User: The target is a copper-binding protein from Parvibaculum: MKMRFAALLTASLALATSSAFASDMDDGHNHAAAYGEPGDAKKADRTVTIEATEIAFNVKELTFRKGETVRFVFVNKGEQPHEFMIADAAELADHRQMMQQMAGMSMESMGHKSPNAISTEPGETKELVWTFTNAGEFQFACNYPGHAEVGMEGKIVVK

The starting minibinder is: QPSFSRYEQSILRLFERLARQSRRNGSDLSAQLRRLLRYVNRQGSNREFKRIFRRLFREFLRDQ

Predicted complex (target, then binder):
Amino acid sequence: MKMRFAALLTASLALATSSAFASDMDDGHNHAAAYGEPGDAKKADRTVTIEATEIAFNVKELTFRKGETVRFVFVNKGEQPHEFMIADAAELADHRQMMQQMAGMSMESMGHKSPNAISTEPGETKELVWTFTNAGEFQFACNYPGHAEVGMEGKIVVK
Amino acid sequence: QPSFSRYEQSILRLFERLARQSRRNGSDLSAQLRRLLRYVNRQGSNREFKRIFRRLFREFLRDQ
């Protein structure tokens, strides 16, 4: 089953560019996303550690340069599963609504892959390598039901 | 008690975690708890869950 959420996730950002995502999607939505694309760890310019403690990230705003490749190390120090997803505001909102409608089912249970997201169980550490290809304002969030709404989110500024 | 959906159970677990955090701080109802109550109130379809959640929230305040 192909991951179809990528087309849904990109439609909210630039409706004119969503048609560019309709081509061949080997890993889902890695084409033309405004907030970037998967990066090469060997070319990472910076490593950033993101910690989840209870229902909060340890940071609220991050600033990067256009073209920067960042190795995110996501550490779940809380007692619940948490997600670290990078996108624009509209895609994050659509993703949260999808998870709410699916009763909080795991992404694996729904057959979804999200190259722009990592999920962790309590005590886990996982990495996401991302290249920010365009300047703009983007976000990160945990999309488990209610978490972003109570403040588990942050801003990404790419200059 | 009625059987709650997986979604509703996840919201109750979130409430439990935020309430425990608020008790450890020993002060105000946290901004996160207020945001959660607002979020639950905006849900349009499960009136019984909302009534039960609001009751739990009031009981938490009373037990502070």
């Amino acid at each position: 089953m192909k991951m179809r959420f990528a087309a849904l996730l990109t439609a909210s950002l630039a409706l004119a560019t969503s048609s560019a995502f309709a081509s061949d999607m080997d890993d889902g939505h890695n084409h033309a996303a405004a907030y970037g694309e998967p990066g090469d760890a060997k070319k990472a310019d910076r490593t950033v550690t993101i910690e989840a403690t209870e229902i909060a990230f340890n940071v609220k705003e991050l600033t990067f340069r256009k073209g920067e490749t960042v190795r995110f190390v996501f550490v779940n120090k809380g007692e619940q599963p948490h997600e670290f997803m990078i996108a624009d505001a509209a895609e994050l909102a659509d993703h949260r609504q999808m998870m709410q409608q699916m009763a909080g089912m795991s992404m694996e249970s729904m057959g979804h892959k999200s190259p722009n997201a990592i999920s962790t169980e309590p005590g886990e550490t996982k990495e996401l390598v991302w290249t920010f290809t365009n300047a703009g304002e983007f976000q990160f969030a945990c999309n488990y039901p209610g978490h972003a709404e109570v403040g588990m989110e942050g801003k990404i500024v790419v200059k | 008690q009625p059987s709650f959906s997986r979604y509703e159970q996840s919201i109750l677990r979130l409430f439990e975690r935020l309430a425990r955090q608020s008790r450890r701080n020993g002060s105000d109802l946290s901004a996160q708890l207020r945001r959660l109550l607002r979020y639950v109130n905006r849900q349009g379809s499960n009136r019984e869950f909302k009534r039960i959640f609001r009751r739990l929230f009031r009981e938490f305040l009373r037990d502070q």

All structures and binding effects here come from computation rather than experiment.

Is p.Arg17Phe in the binder a gain-of-affinity substitution?

Expert: No, predicted affinity falls sharply. Binder Arg17 forms a salt bridge with target Glu79 and rests against Gln80. Phenylalanine cannot pair charges, which may be why the variant has no reliable docking position.

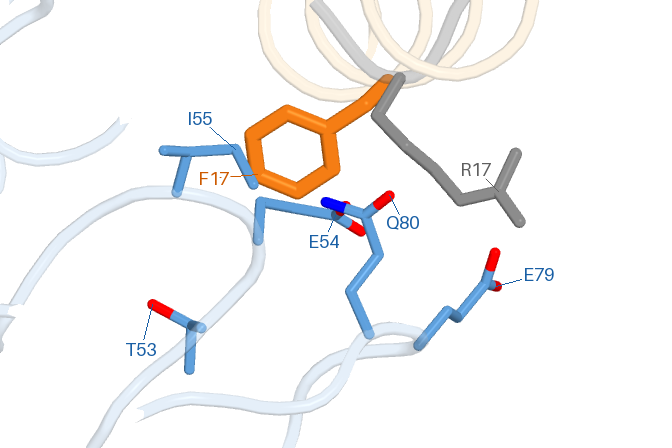
Binder p.Arg17Phe overlaid on the parent pose near target Glu79 and Gln80, with the old side chain gray, the new orange and target residues blue. The close-ups each come from a single predicted structure, whose polar contacts are dashed; the discussion ignores those that don't recur across predictions.

User: Does p.Gln43Glu strengthen the binder's hold?

Expert: No, modelled binding gets much weaker. Gln43, in a binder loop, only grazes target Gln100. Glutamate adds negative charge, but that faint contact does not explain why the placement becomes uncertain.

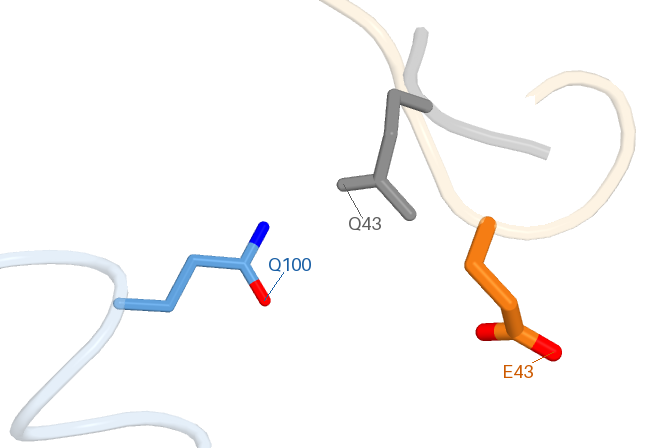
Binder p.Gln43Glu overlaid on the parent pose near target Gln100.

User: Say whether p.Arg6Ala with p.Tyr39Trp raises binding.

Expert: It doesn't; predicted binding is far lower, with no dependable pose. Binder Arg6 touches target Ala103, while Tyr39, on the binder's second helix, hydrogen-bonds to target Gln100 and lies against Glu149. Tryptophan is bulkier and lacks the hydroxyl, a plausible cost, though either substitution could be responsible.

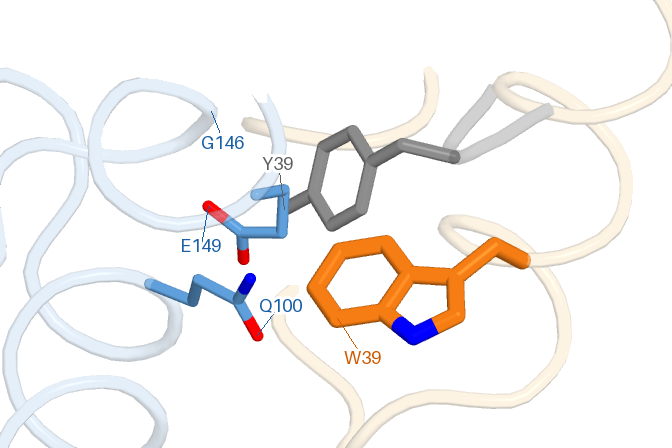
Binder p.Tyr39Trp near target Gln100 and Glu149.

User: Assume p.Tyr7Phe, p.Ser10Ala and p.Gln32Met are introduced. Is binding predicted to drop?

Expert: Yes, steeply, and the docking becomes unresolved. Binder Tyr7 sits against target Gln100 and Pro145, and binder Ser10 brushes that proline. Binder Gln32 hydrogen-bonds to the backbone of target Ile55 and touches Val150. Methionine cannot replace its amide, but all three substitutions remove polar groups, so the cause is open.

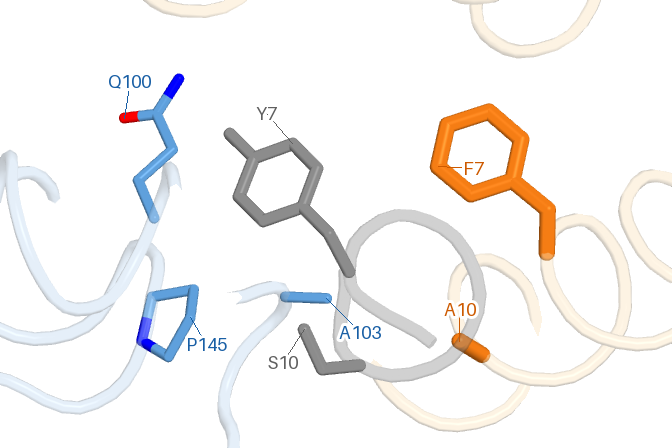
Binder p.Tyr7Phe and p.Ser10Ala overlaid on the parent pose near target Gln100 and Pro145.

User: Do p.Arg13Tyr, p.Leu18Phe and p.Arg20Lys together gain affinity?

Expert: No, computed affinity is greatly reduced, and no convincing pose emerges. On the binder's first helix, Arg13 has no lasting contact, Arg20 skims target Glu79, and Leu18 nestles against target Ile55. The leucine change most directly affects the interface.

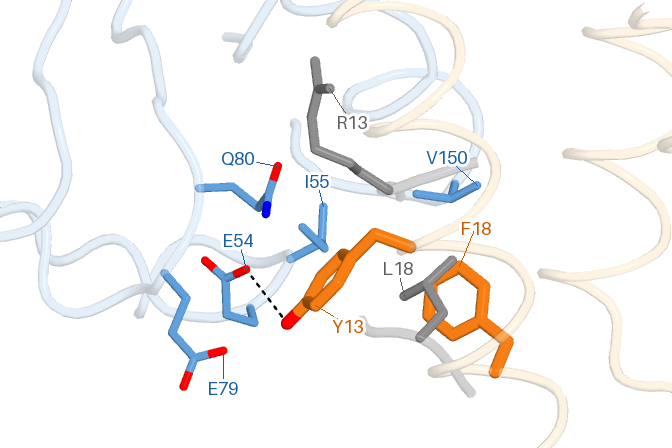
Binder p.Arg13Tyr and p.Leu18Phe near target Ile55 and Glu79.

User: Does p.Leu18Phe alone strengthen the hold?

Expert: No, predicted binding is again much weaker, with uncertain docking. This substitution suffices for a large loss, suggesting that the space beside target Ile55 suits leucine better than a rigid ring.

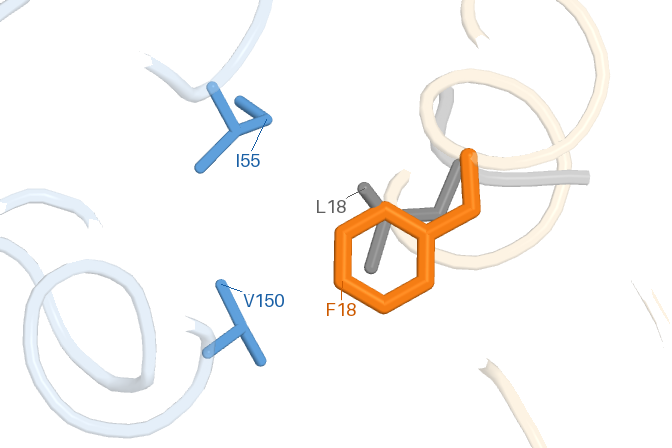
Binder p.Leu18Phe overlaid on the parent pose near target Ile55 and Val150.

User: Say whether p.Ser5Thr with p.Leu37Tyr raises binding.

Expert: It doesn't; modelled binding falls heavily, without a trustworthy pose. Neither Ser5, in a binder loop, nor Leu37, on its second helix, steadily touches the target, so contacts offer no explanation. The binder's own fold may be disturbed.

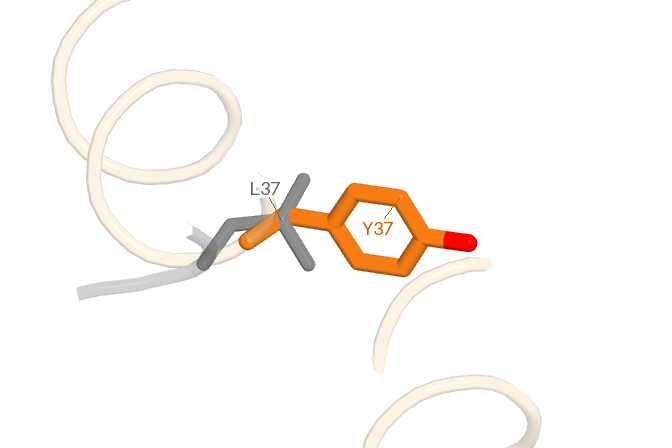
Binder p.Leu37Tyr overlaid on the parent pose, with no target residue close enough to draw.

User: Assume p.Arg17Phe comes with p.Arg35Lys. Is binding predicted to drop?

Expert: Yes, and the placement is unreliable. Phenylalanine again cannot form the salt bridge to target Glu79. Binder Arg35 touches target Val150 and hydrogen-bonds to its backbone; lysine keeps the charge but has less reach, and does not rescue Phe17.

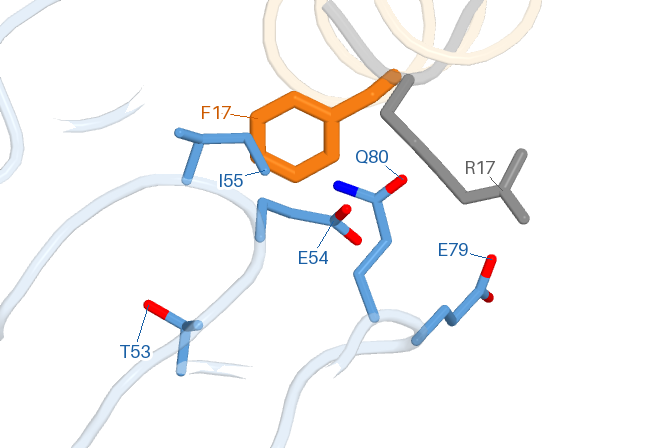
Binder p.Arg17Phe overlaid on the parent pose near target Glu79 and Gln80.

User: Is p.Tyr7Phe alone a gain-of-affinity substitution?

Expert: No, predicted affinity is about unchanged, and the starting design remains the parent sequence. Either ring rests against target Gln100 and Pro145, so the hydroxyl seems dispensable here. The earlier loss involving Phe7 therefore probably depends on its companion substitutions.

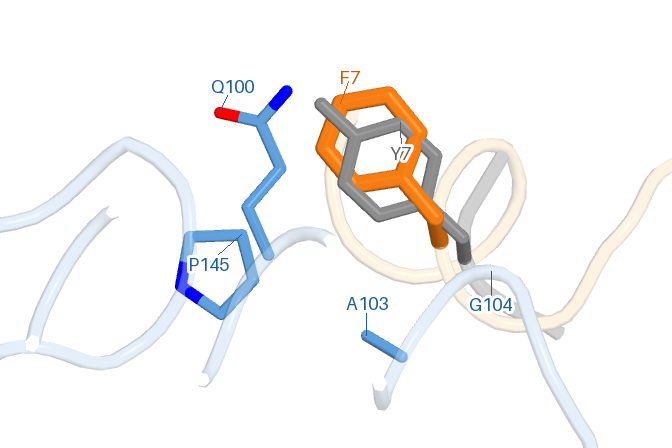
Binder p.Tyr7Phe near target Gln100 and Pro145, with the parent overlaid on the new pose.

User: Do p.Arg17Phe, p.Gln21Arg and p.Asp28Arg together strengthen the hold?

Expert: Yes, predicted binding strengthens, and this becomes the parent sequence. The binder shifts, and Phe17 lies against target Glu54 and Ile55 in place of arginine's contacts with Glu79 and Gln80. Binder Arg21 leans on target Glu54, which glutamine only grazed. Binder loop position 28 makes no steady contact before or after. The binder's Arg6 and Leu18 loosen from target Ala103 and Ile55, respectively.

Since Phe17 alone fares badly, it apparently needs one or both new arginines. Their positive charge may suit this glutamate-rich site.

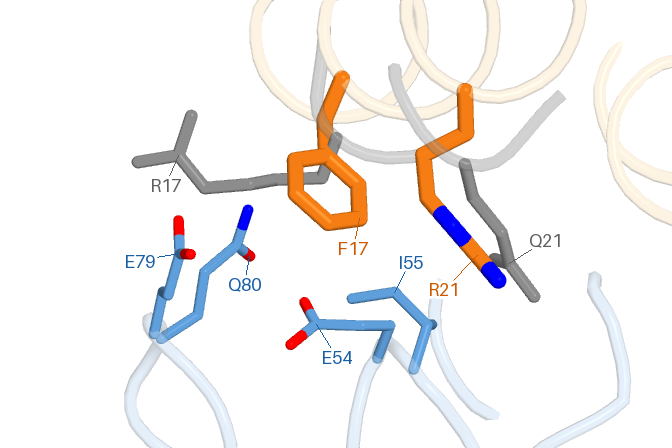
Binder p.Arg17Phe and p.Gln21Arg near target Glu54, Ile55 and Glu79.

User: Say whether p.Arg6Ala, p.Gln32Arg and p.Gln43Arg raise binding.

Expert: They don't; they lower predicted binding. In a shifted pose, binder Arg32 hydrogen-bonds to the backbone of target Glu54, Ile55 and Val150, but loses glutamine's packing against that valine. Binder Ala6 meets target Met107, binder Leu14 reaches target Val150, and binder position 43 leaves target Gln100. Extra hydrogen bonds evidently do not guarantee a gain, though no single culprit is isolated.

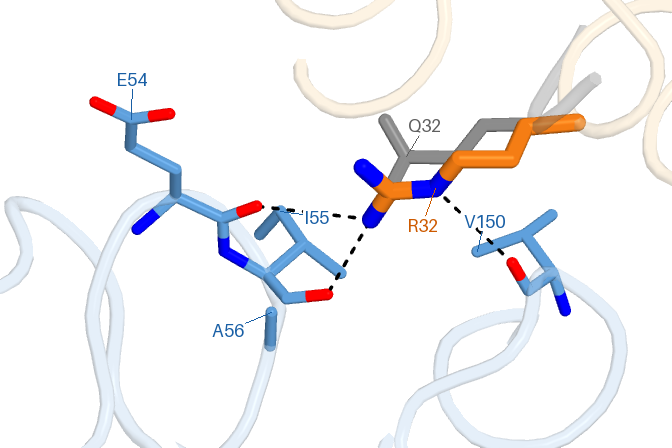
Binder p.Gln32Arg near target Glu54, Ile55 and Val150.

User: Assume p.Tyr7Val, p.Phe17Gln and p.Leu18Lys are introduced. Is binding predicted to drop?

Expert: Yes, drastically, with no settled pose. The binder gives up the ring against target Gln100 and Pro145 and the ring against Glu54 and Ile55. It also gains a charge where leucine brushes target Ile55 and Val150. Reduced hydrophobic coverage is a likely shared cause.

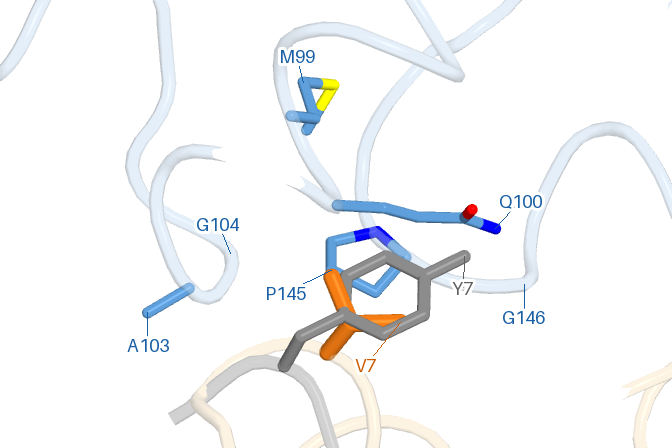
Binder p.Tyr7Val overlaid on the parent pose near target Gln100 and Pro145.

User: Does p.Ile11Leu with p.Leu14Ile gain affinity?

Expert: No, computed affinity declines. Binder position 14 still contacts target Ile55, Gly146 and His147, but position 11 slips off Pro145 and only skims Gly146. The shift also breaks binder Ser10's contact with target Pro145, binder Arg21's with target Glu54, and binder Arg35's hydrogen bond to target Val150. These side chains are isomers, so branching shape appears to matter.

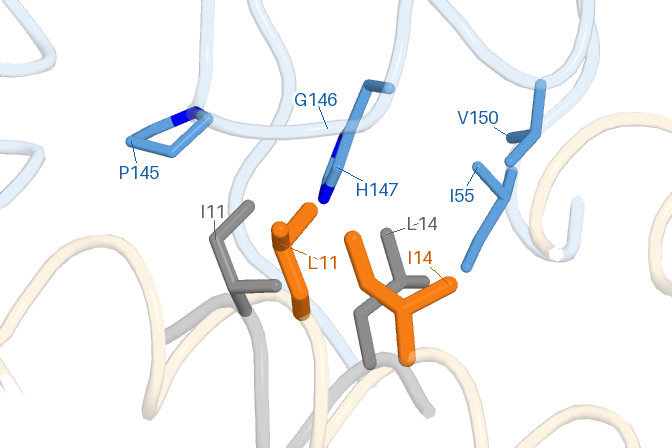
Binder p.Ile11Leu and p.Leu14Ile near target Ile55, Pro145, Gly146 and His147.

User: Does p.Gln32His strengthen the hold?

Expert: No, modelled binding gets far weaker. Histidine hydrogen-bonds to the backbone of target Glu54 and Ile55, and presses against Ile55 instead of Val150. As the binder moves, its Arg21 leaves target Glu54 and its Tyr39 loses the hydrogen bond to target Gln100. Glutamine seems to fit this spot without displacing the other contacts.

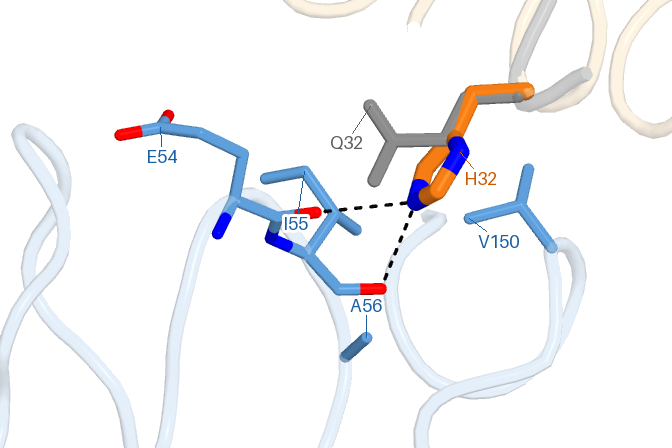
Binder p.Gln32His near target Glu54, Ile55 and Val150, with the parent overlaid on the new pose.

User: Say whether p.Ser10Gly raises binding.

Expert: It does in the prediction, and this becomes the parent sequence. Serine rests on target Pro145, whereas glycine scarcely touches it. The pose shifts, bringing binder Leu14 against target Val150 while binder Arg21 loses its packing on target Glu54. Removing the side chain may let the first helix settle more favorably.

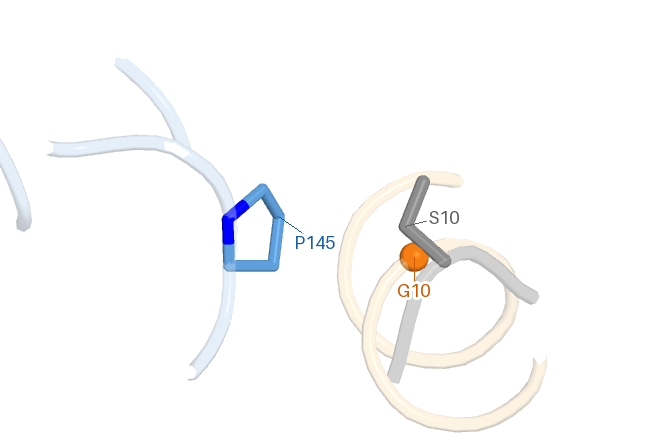
Binder p.Ser10Gly near target Pro145.

User: Assume p.Arg6Ala and p.Arg35Lys are added. Is binding predicted to drop?

Expert: No, it is predicted to rise, and both are kept. Binder position 6 trades contact with target Gly104 for light touches on Met105 and Met107. Binder Lys35 still rests on target Val150 without arginine's backbone hydrogen bond, and binder Gln32 now bonds to that backbone. Binder Tyr7 also reaches target Met99. Shorter side chains may make room for these contacts, but their contributions cannot be separated. Both appear in earlier losing variants, so context seems important.

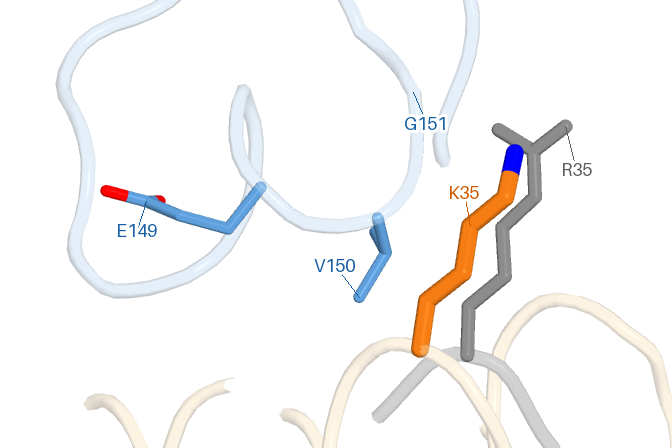
Binder p.Arg35Lys near target Glu149 and Val150.

User: Which design is best overall, and what does this target want?

Expert: The best carries p.Arg6Ala, p.Ser10Gly, p.Arg17Phe, p.Gln21Arg, p.Asp28Arg and p.Arg35Lys. It has a confidently modelled interface and is predicted to bind far better than the starting design: QPSFSAYEQGILRLFEFLARRSRRNGSRLSAQLRKLLRYVNRQGSNREFKRIFRRLFREFLRDQ

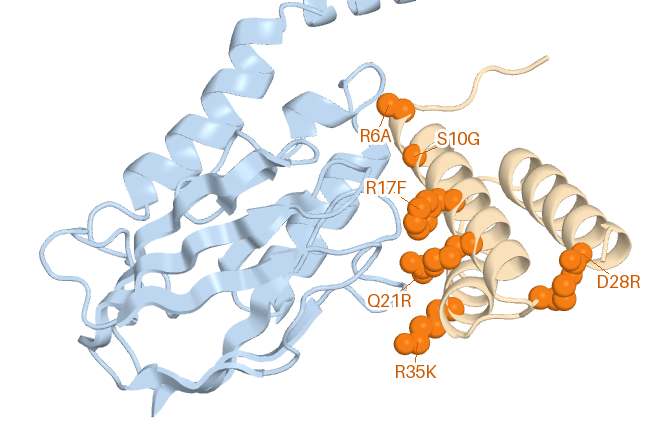
The final complex, with the target pale blue, the binder pale orange and side chains differing from the start as orange spheres.

On the binder's first helix, the predictions favor an aromatic ring at position 7 against target Met99, Gln100 and Pro145, with glycine at 10. They favor binder Ile11 on target Pro145, and binder Leu14 against target Ile55, Gly146, His147 and Val150. Binder Phe17 covers target Glu54 and Ile55, but is favored only alongside Arg21 and Arg28, the former hydrogen-bonding to the target's Glu54 backbone.

On the second helix, they favor Gln32 bonding to the backbone of target Ile55 and Val150. Binder Lys35, introduced with Ala6, joins Leu36 against target Val150, while binder Tyr39 hydrogen-bonds to target Gln100 and rests on Glu149.

In the binder, the predictions argue against phenylalanine at 18, histidine at 32, glutamate at 43, exchanging the side chains at 11 and 14, and stripping hydrophobic bulk from 7, 17 and 18 together.